# Fitting a nanobody to a bacterial sigma factor

A tryptophan on a loop between helices is the landmark of this site, and several residues of the starting nanobody gather around it. The target is a sigma factor from Gammaproteobacteria, possibly just one domain of it.

Target: MVLELLEDIARLLEGLKPEVRKVFLMVQCDWLTYKLITKQMGISLRSVERYVAEALYYCSVLRYGANE

Starting nanobody: DVQLVESGGGLVQAGGSLRVSCAASGRTSRLLAMGWFRQAPGKEREFVAAINLISGNTYYADSVKGRFTISRDSAKNTVYLQMNSLKPEDTAVYYCAAAVLLSREDASQPSQYDYWGQGTQVTVSS

Folding the sequences together gives this model.
């Protein structure tokens, strides 16, 4: 049912670093807290926040079109 | 291109139970989350509960935690809100909402939802 969306998102996010894509999927699909992501990936909270912001900006451009 | 239809509202006595449903139709394959909000007369729309349609993880407003349960029908794009131990202050129009992308941190924010139903009235008498 939502598998097609995950595949489409993954293809659209191929331009992102693997760690950014992984963090984004953990947030959007697993609904993990940022704190748990820091523990699971061994990265700082600031890095989690930065990765999420980067992925959301990229998806916003792809999802709604460029409005620069 | 997504339509949300709520059902199951009605009148119930305090302490009672009621189950409301939300059926999603149209281009639903892109939905990651669905949730419930409510609005009482003269008040702002308030978050109730949300469910991630991939993982099944849930999130509840503190005011309903332990009394309400959000769930889904894995065979259909239908989400349920089981409301137990109802109080007069639960009286409201209950709105279904759906989102293409939604984080747990943003689930309580109405602006983060892409689609909305027209609502179903729940009235709890004392």
């Amino acid at each position: 049912m939502v598998l097609e969306l995950l595949e489409d998102i993954a293809r659209l996010l191929e331009g992102l670093k693997p760690e950014v894509r992984k963090v984004f999927l953990m947030v959007q699909c697993d609904w993990l807290t940022y704190k748990l992501i820091t523990k699971q990936m061994g990265i700082s909270l600031r890095s989690v926040e930065r990765y999420v912001a980067e992925a959301l900006y990229y998806c916003s451009v792809l999802r709604y079109g460029a409005n620069e | 291109d997504v339509q949300l239809v709520e059902s199951g509202g009605g009148l119930v006595q305090a302490g009672g139970s009621l189950r409301v449903s939300c059926a999603a139709s149209g281009r639903t394959s892109r939905l990651l989350a669905m949730g419930w909000f409510r609005q009482a007369p003269g008040k702002e729309r308030e978050f109730v509960a949300a469910i991630n349609l991939i993982s099944g993880n849930t999130y509840y407003a503190d005011s309903v935690k332990g009394r309400f349960t959000i769930s889904r029908d894995s065979a259909k794009n239908t989400v349920y809100l089981q409301m137990n131990s109802l109080k007069p202050e639960d009286t409201a129009v209950y709105y279904c909402a759906a989102a293409v992308l939604l984080s747990r941190e943003d689930a309580s924010q109405p602006s983060q939802y892409d689609y909305w139903g027209q609502g179903t009235q729940v009235t709890v008498s004392s």

The structures and binding effects described here all come from computation, not experiment. Numbering runs sequentially along each chain rather than following an antibody scheme, which makes the target's tryptophan Trp31. Every mutation is in the nanobody, and each round builds on the current lead, the best design so far.

## Round 1: aspartate in place of Glu105, tyrosine in place of Asp106

In CDR3, Glu105 rests against the target's Tyr34, while Asp106 has no lasting contact. The pair scores above the starting design and becomes the current lead. Asp105 touches the target's Thr33 and Tyr34 and hydrogen-bonds to the Tyr34 backbone, and Tyr106 also meets Tyr34. Either the shorter acid or the added ring could be responsible.

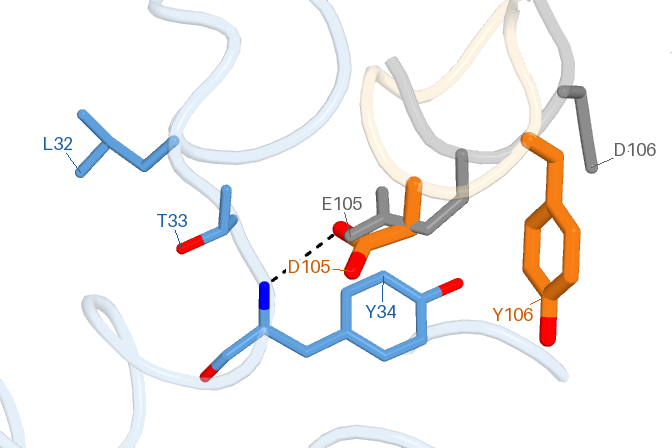
Aspartate at 105 and tyrosine at 106 near the target's Thr33 and Tyr34, with old side chains gray, new ones orange and target residues blue. In every panel, a dashed line is a polar contact in that particular model; a bond that most other predictions lack is treated as absent in the text.

## Round 2: phenylalanine in place of Ile54, valine in place of Leu102

Ile54 in CDR2 touches the target's Cys29. Leu102 in CDR3 leans on the target's Trp31 and makes backbone hydrogen bonds to it and Gln28. The variant ranks level with the current lead and is set aside. Phe54 adds the target's Val2 and Leu6, while Val102 keeps the hydrogen bonds but loses the packing, so gain and loss may cancel.

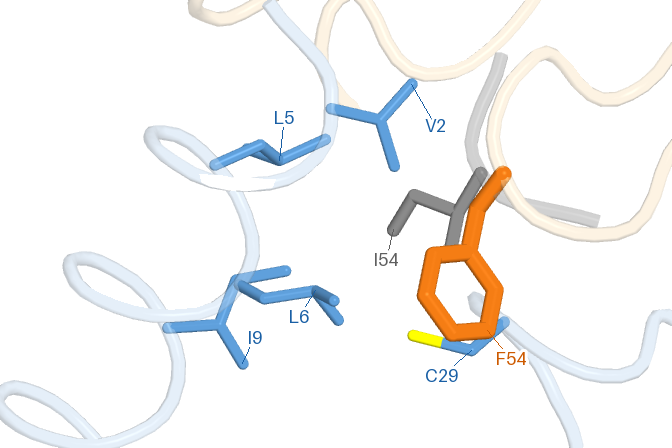
Phenylalanine at 54 beside the target's Val2, Leu6 and Cys29.

## Round 3: isoleucine in place of Ser103, asparagine in place of Tyr115

Within CDR3, Ser103 grazes the target's Val27, Gln28, Trp31 and Tyr34, and Tyr115 makes no steady contact. This design scores far below the current lead, with no reliable bound arrangement. Isoleucine may be too bulky, or Tyr115 may support the loop.

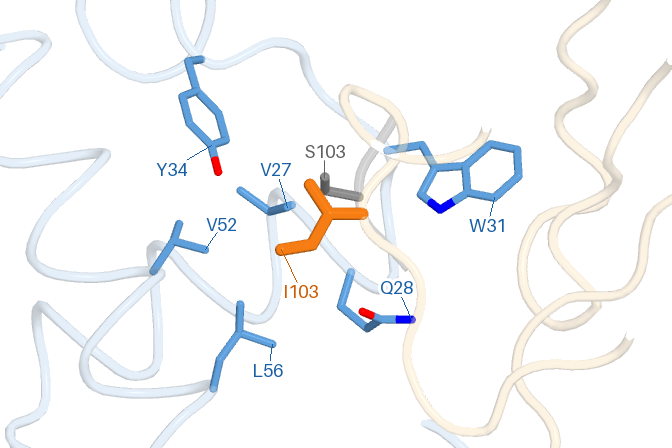
Isoleucine at 103 with the target's Val27, Gln28, Trp31 and Tyr34.

## Round 4: glutamine in place of Arg30, aspartate in place of Asn52

Arg30 in CDR1 forms a salt bridge with the target's Asp8. Asn52 in CDR2 hydrogen-bonds to the target's Gln28 backbone and touches Trp31. The mutations are predicted to be very harmful, and the complex becomes uncertain. Glutamine gives up the charge and aspartate the side-chain hydrogen-bond donor, so either could be at fault.

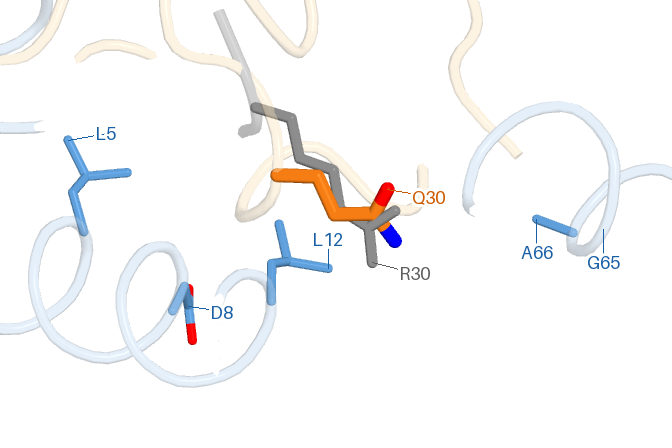
Glutamine at 30 near the target's Leu5, Asp8 and Leu12.

## Round 5: aspartate in place of Asn57

Asn57 in CDR2 hydrogen-bonds to the backbone of the target's Asp30 and lies against Trp31. The mutation is predicted to weaken binding and is dropped. Asp57 only brushes those two residues, and in this setting the lost hydrogen bond may go uncompensated.

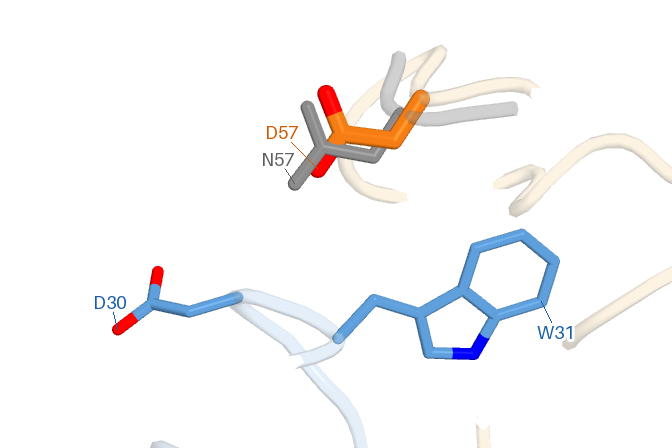
Aspartate at 57 beside the target's Asp30 and Trp31.

## Round 6: isoleucine in place of Leu101

Leu101 in CDR3 sits in a largely hydrophobic pocket formed by the target's Phe24, Gln28, Leu56 and Cys59. Isoleucine ranks worse, and its placement is uncertain. Branching close to the backbone may keep it from reaching into the pocket.

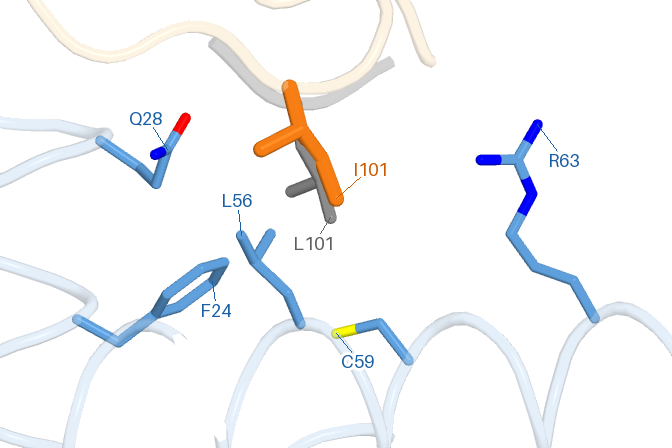
Isoleucine at 101 with the target's Phe24, Gln28, Leu56 and Cys59.

## Round 7: asparagine in place of Leu32, threonine in place of Ser55

Leu32 in CDR1 covers the target's Leu5 and Ile9, and Ser55 in CDR2 hydrogen-bonds to the target's Cys29 backbone. The pair scores far below the current lead and yields no trustworthy complex. A polar amide probably suits that greasy helix poorly, though threonine's extra methyl could also interfere.

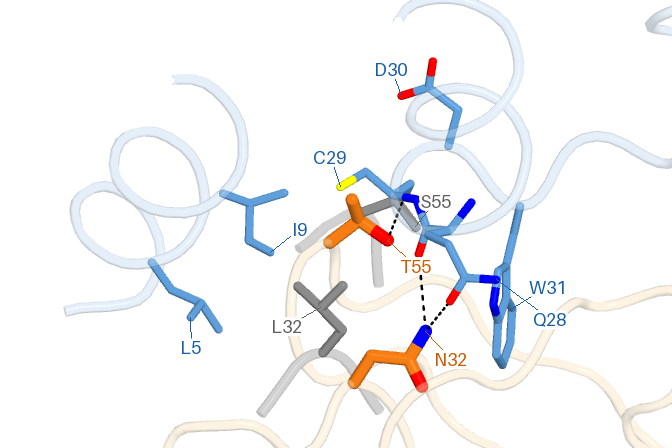
Asparagine at 32 and threonine at 55 near the target's Leu5, Ile9 and Cys29.

## Round 8: valine in place of Asn52, asparagine in place of Ser55

These CDR2 residues hydrogen-bond to the target's backbone at Gln28 and Cys29, respectively. Replacing both is predicted to weaken binding greatly, and the nanobody finds no dependable position. Valine's side chain cannot hydrogen-bond, and asparagine may be too long at 55, but their effects cannot be separated.

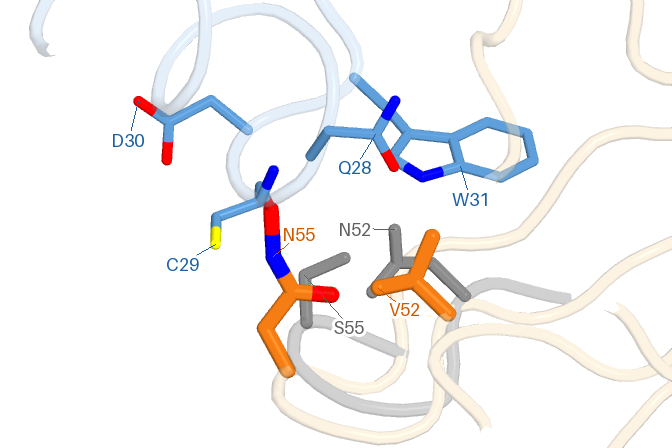
Valine at 52 and asparagine at 55 along the target's Gln28 to Trp31.

## Round 9: proline in place of Ala50, aspartate in place of Asn57

Both CDR2 residues touch the target's Trp31, and Asn57 also bonds to the Asp30 backbone. Together the mutations rank better and carry forward. The hydrogen bond is gone, but Pro50, Asp57 and now the nanobody's Ala107 all contact Trp31. Since Asp57 alone scores below its parent, proline appears to make the difference, perhaps by adjusting the fit around the indole.

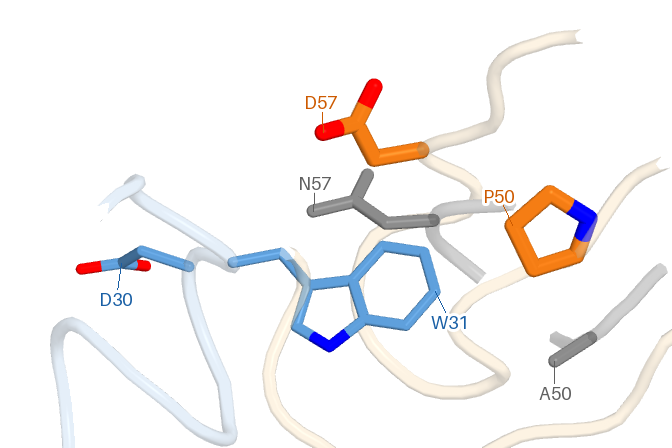
Proline at 50 and aspartate at 57 by the target's Asp30 and Trp31.

## Round 10: isoleucine in place of Val100, phenylalanine in place of Leu101

Val100 in CDR3 has no steady partner, while Leu101 meets the target's Phe24, Gln28 and Cys59. The pair is predicted to be harmless but no better, so the current lead stays. Ile100 still lacks a partner. Phe101 trades Cys59 for the target's Val27, Val52 and Leu56, suggesting room for a ring.

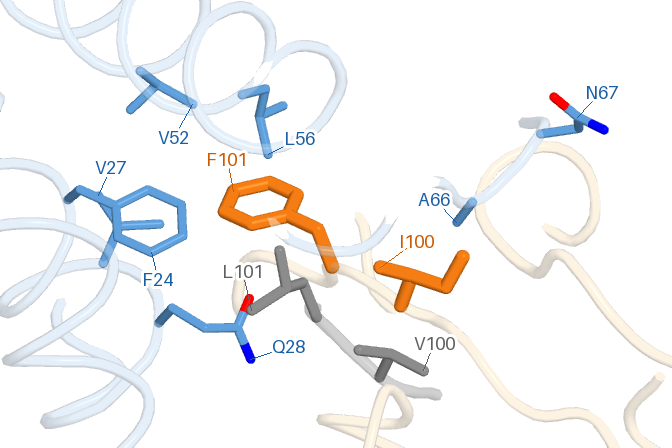
Isoleucine at 100 and phenylalanine at 101 with the target's Phe24, Val27, Gln28, Val52 and Leu56.

## Round 11: tryptophan in place of Leu101

Again the starting point is leucine against the target's Phe24, Gln28 and Cys59. Tryptophan scores far above the current lead and takes over. It keeps those contacts and adds the target's Ile9, Leu12, Leu56 and Tyr64, while the nanobody's Val100 settles against the target's Tyr64 and Gly65. The broad indole probably fills a pocket that smaller side chains only partly occupy.

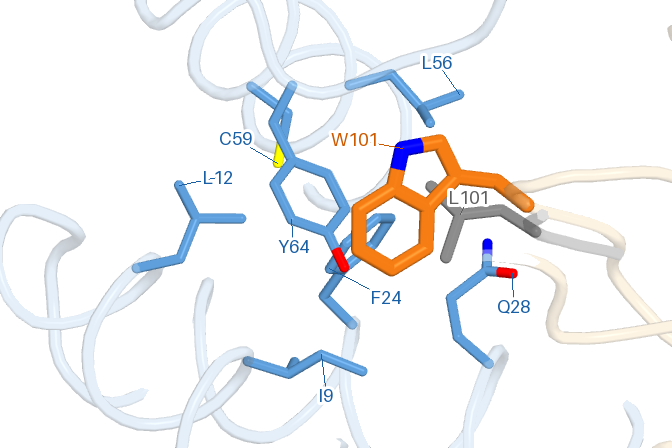
Tryptophan at 101 among the target's Ile9, Leu12, Phe24, Leu56 and Tyr64.

## Round 12: phenylalanine in place of Trp101, arginine in place of Tyr106

Trp101 spans the pocket, and Tyr106 lies against the target's Tyr34. This combination ranks far worse. Phe101 retains only the target's Phe24 and Leu56, and Arg106 hardly reaches Tyr34. Lost aromatic packing at either site could explain the drop.

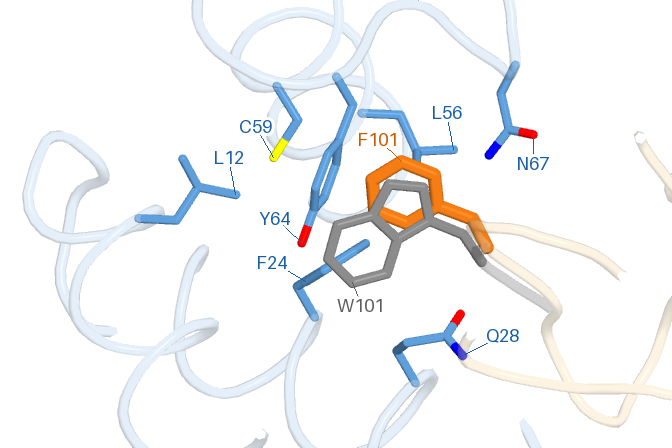
Phenylalanine at 101 with the target's Phe24, Leu56 and Tyr64.

## Round 13: histidine in place of Arg30, serine in place of Arg104

Arg30 now rests on the target's Tyr64, and Arg104 in CDR3 on the target's Trp31 and Thr33. The pair is predicted to be very harmful. His30 hydrogen-bonds to the target's Arg63 and Ser104 to the Trp31 backbone, but both the Tyr64 and Thr33 contacts disappear. The new bonds apparently cannot replace what the long side chains cover.

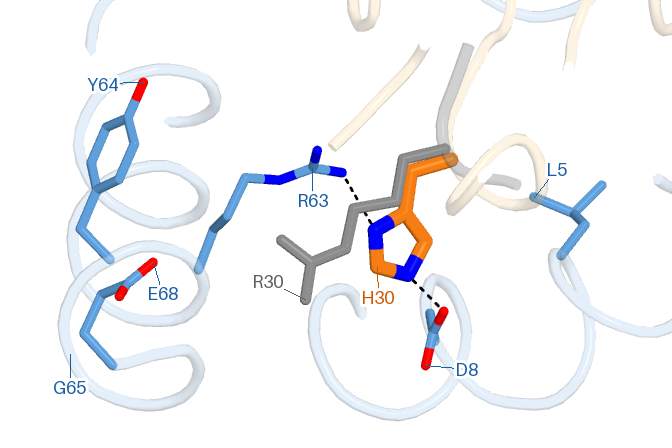
Histidine at 30 near the target's Arg63 and Tyr64.

## Round 14: serine in place of Ile51, asparagine in place of Asp57

In CDR2, Ile51 skims the target's Trp31 and Asp57 lies against it. The variant scores about the same and is not kept. Ser51 remains peripheral, and Asn57 restores the bond to the target's Asp30 backbone. That bond may matter little here, or serine may offset it.

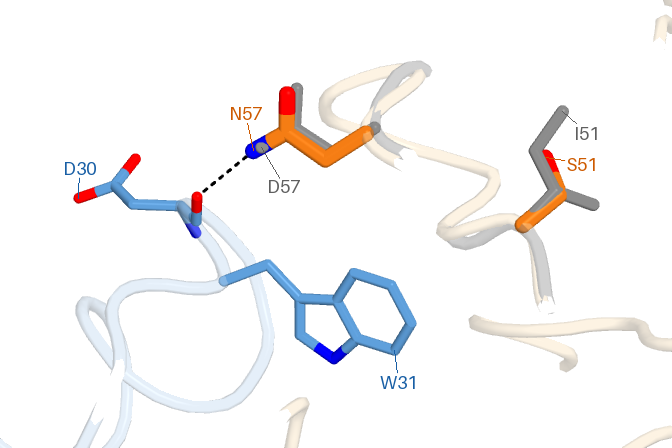
Serine at 51 and asparagine at 57 near the target's Asp30 and Trp31.

## Round 15: isoleucine in place of Leu32, alanine in place of Pro50

Leu32 touches the target's Leu5, Ile9 and Gln28, and Pro50 touches Trp31. Predicted binding is essentially unchanged, and the current lead stands. Ile32 keeps only Gln28, and Ala50 makes little contact. The nanobody's Tyr59 newly meets Trp31, which may compensate.

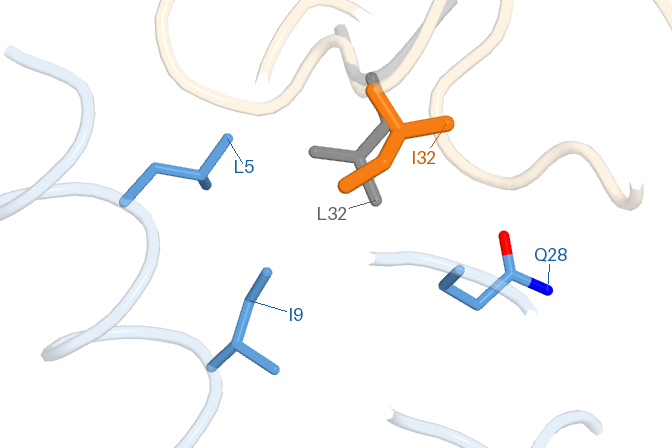
Isoleucine at 32 with the target's Leu5, Ile9 and Gln28.

## Round 16: lysine in place of Arg104

Arg104 lies across the target's Trp31 and Thr33. Lysine ranks far worse. It keeps Trp31 but loses Thr33, and the nanobody's Ile54 parts from the target's Val2. Since the charge is preserved, arginine's flat guanidinium group is probably what matters.

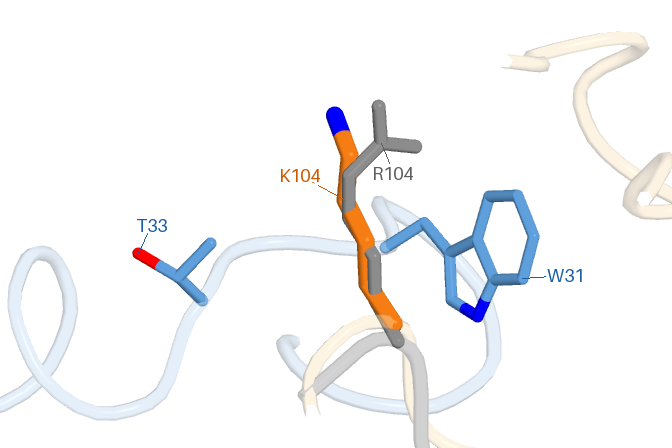
Lysine at 104 beside the target's Trp31 and Thr33.

## What the target wants

The best design comes from round 11. It carries Pro50, Asp57, Trp101, Asp105 and Tyr106, has a confidently modelled interface and ranks far better than the start.

Final nanobody: DVQLVESGGGLVQAGGSLRVSCAASGRTSRLLAMGWFRQAPGKEREFVAPINLISGDTYYADSVKGRFTISRDSAKNTVYLQMNSLKPEDTAVYYCAAAVWLSRDYASQPSQYDYWGQGTQVTVSS

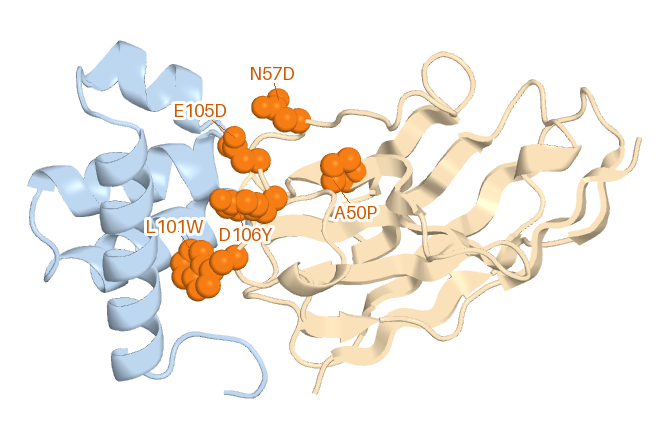
The final complex, with the target pale blue, the nanobody pale orange and the mutated side chains as orange spheres.

Above all, the predictions favor tryptophan at nanobody position 101, filling the target's pocket around Phe24 and Leu56. They also favor surrounding the target's Trp31, with arginine at 104 and neighbors such as Leu102 and Pro50, although proline may be dispensable once Trp101 is present. Asp105 and Tyr106 together suit the target's Tyr34, and hydrophobic residues at 32 and 54 suit its first helix.

The predictions argue against isoleucine at 101, lysine at 104 and aspartate at 57 introduced alone into the early design. The nanobody's Arg30, Asn52, Ser55, Ser103 and Tyr115 are best left alone, though the evidence for each comes only from paired mutations.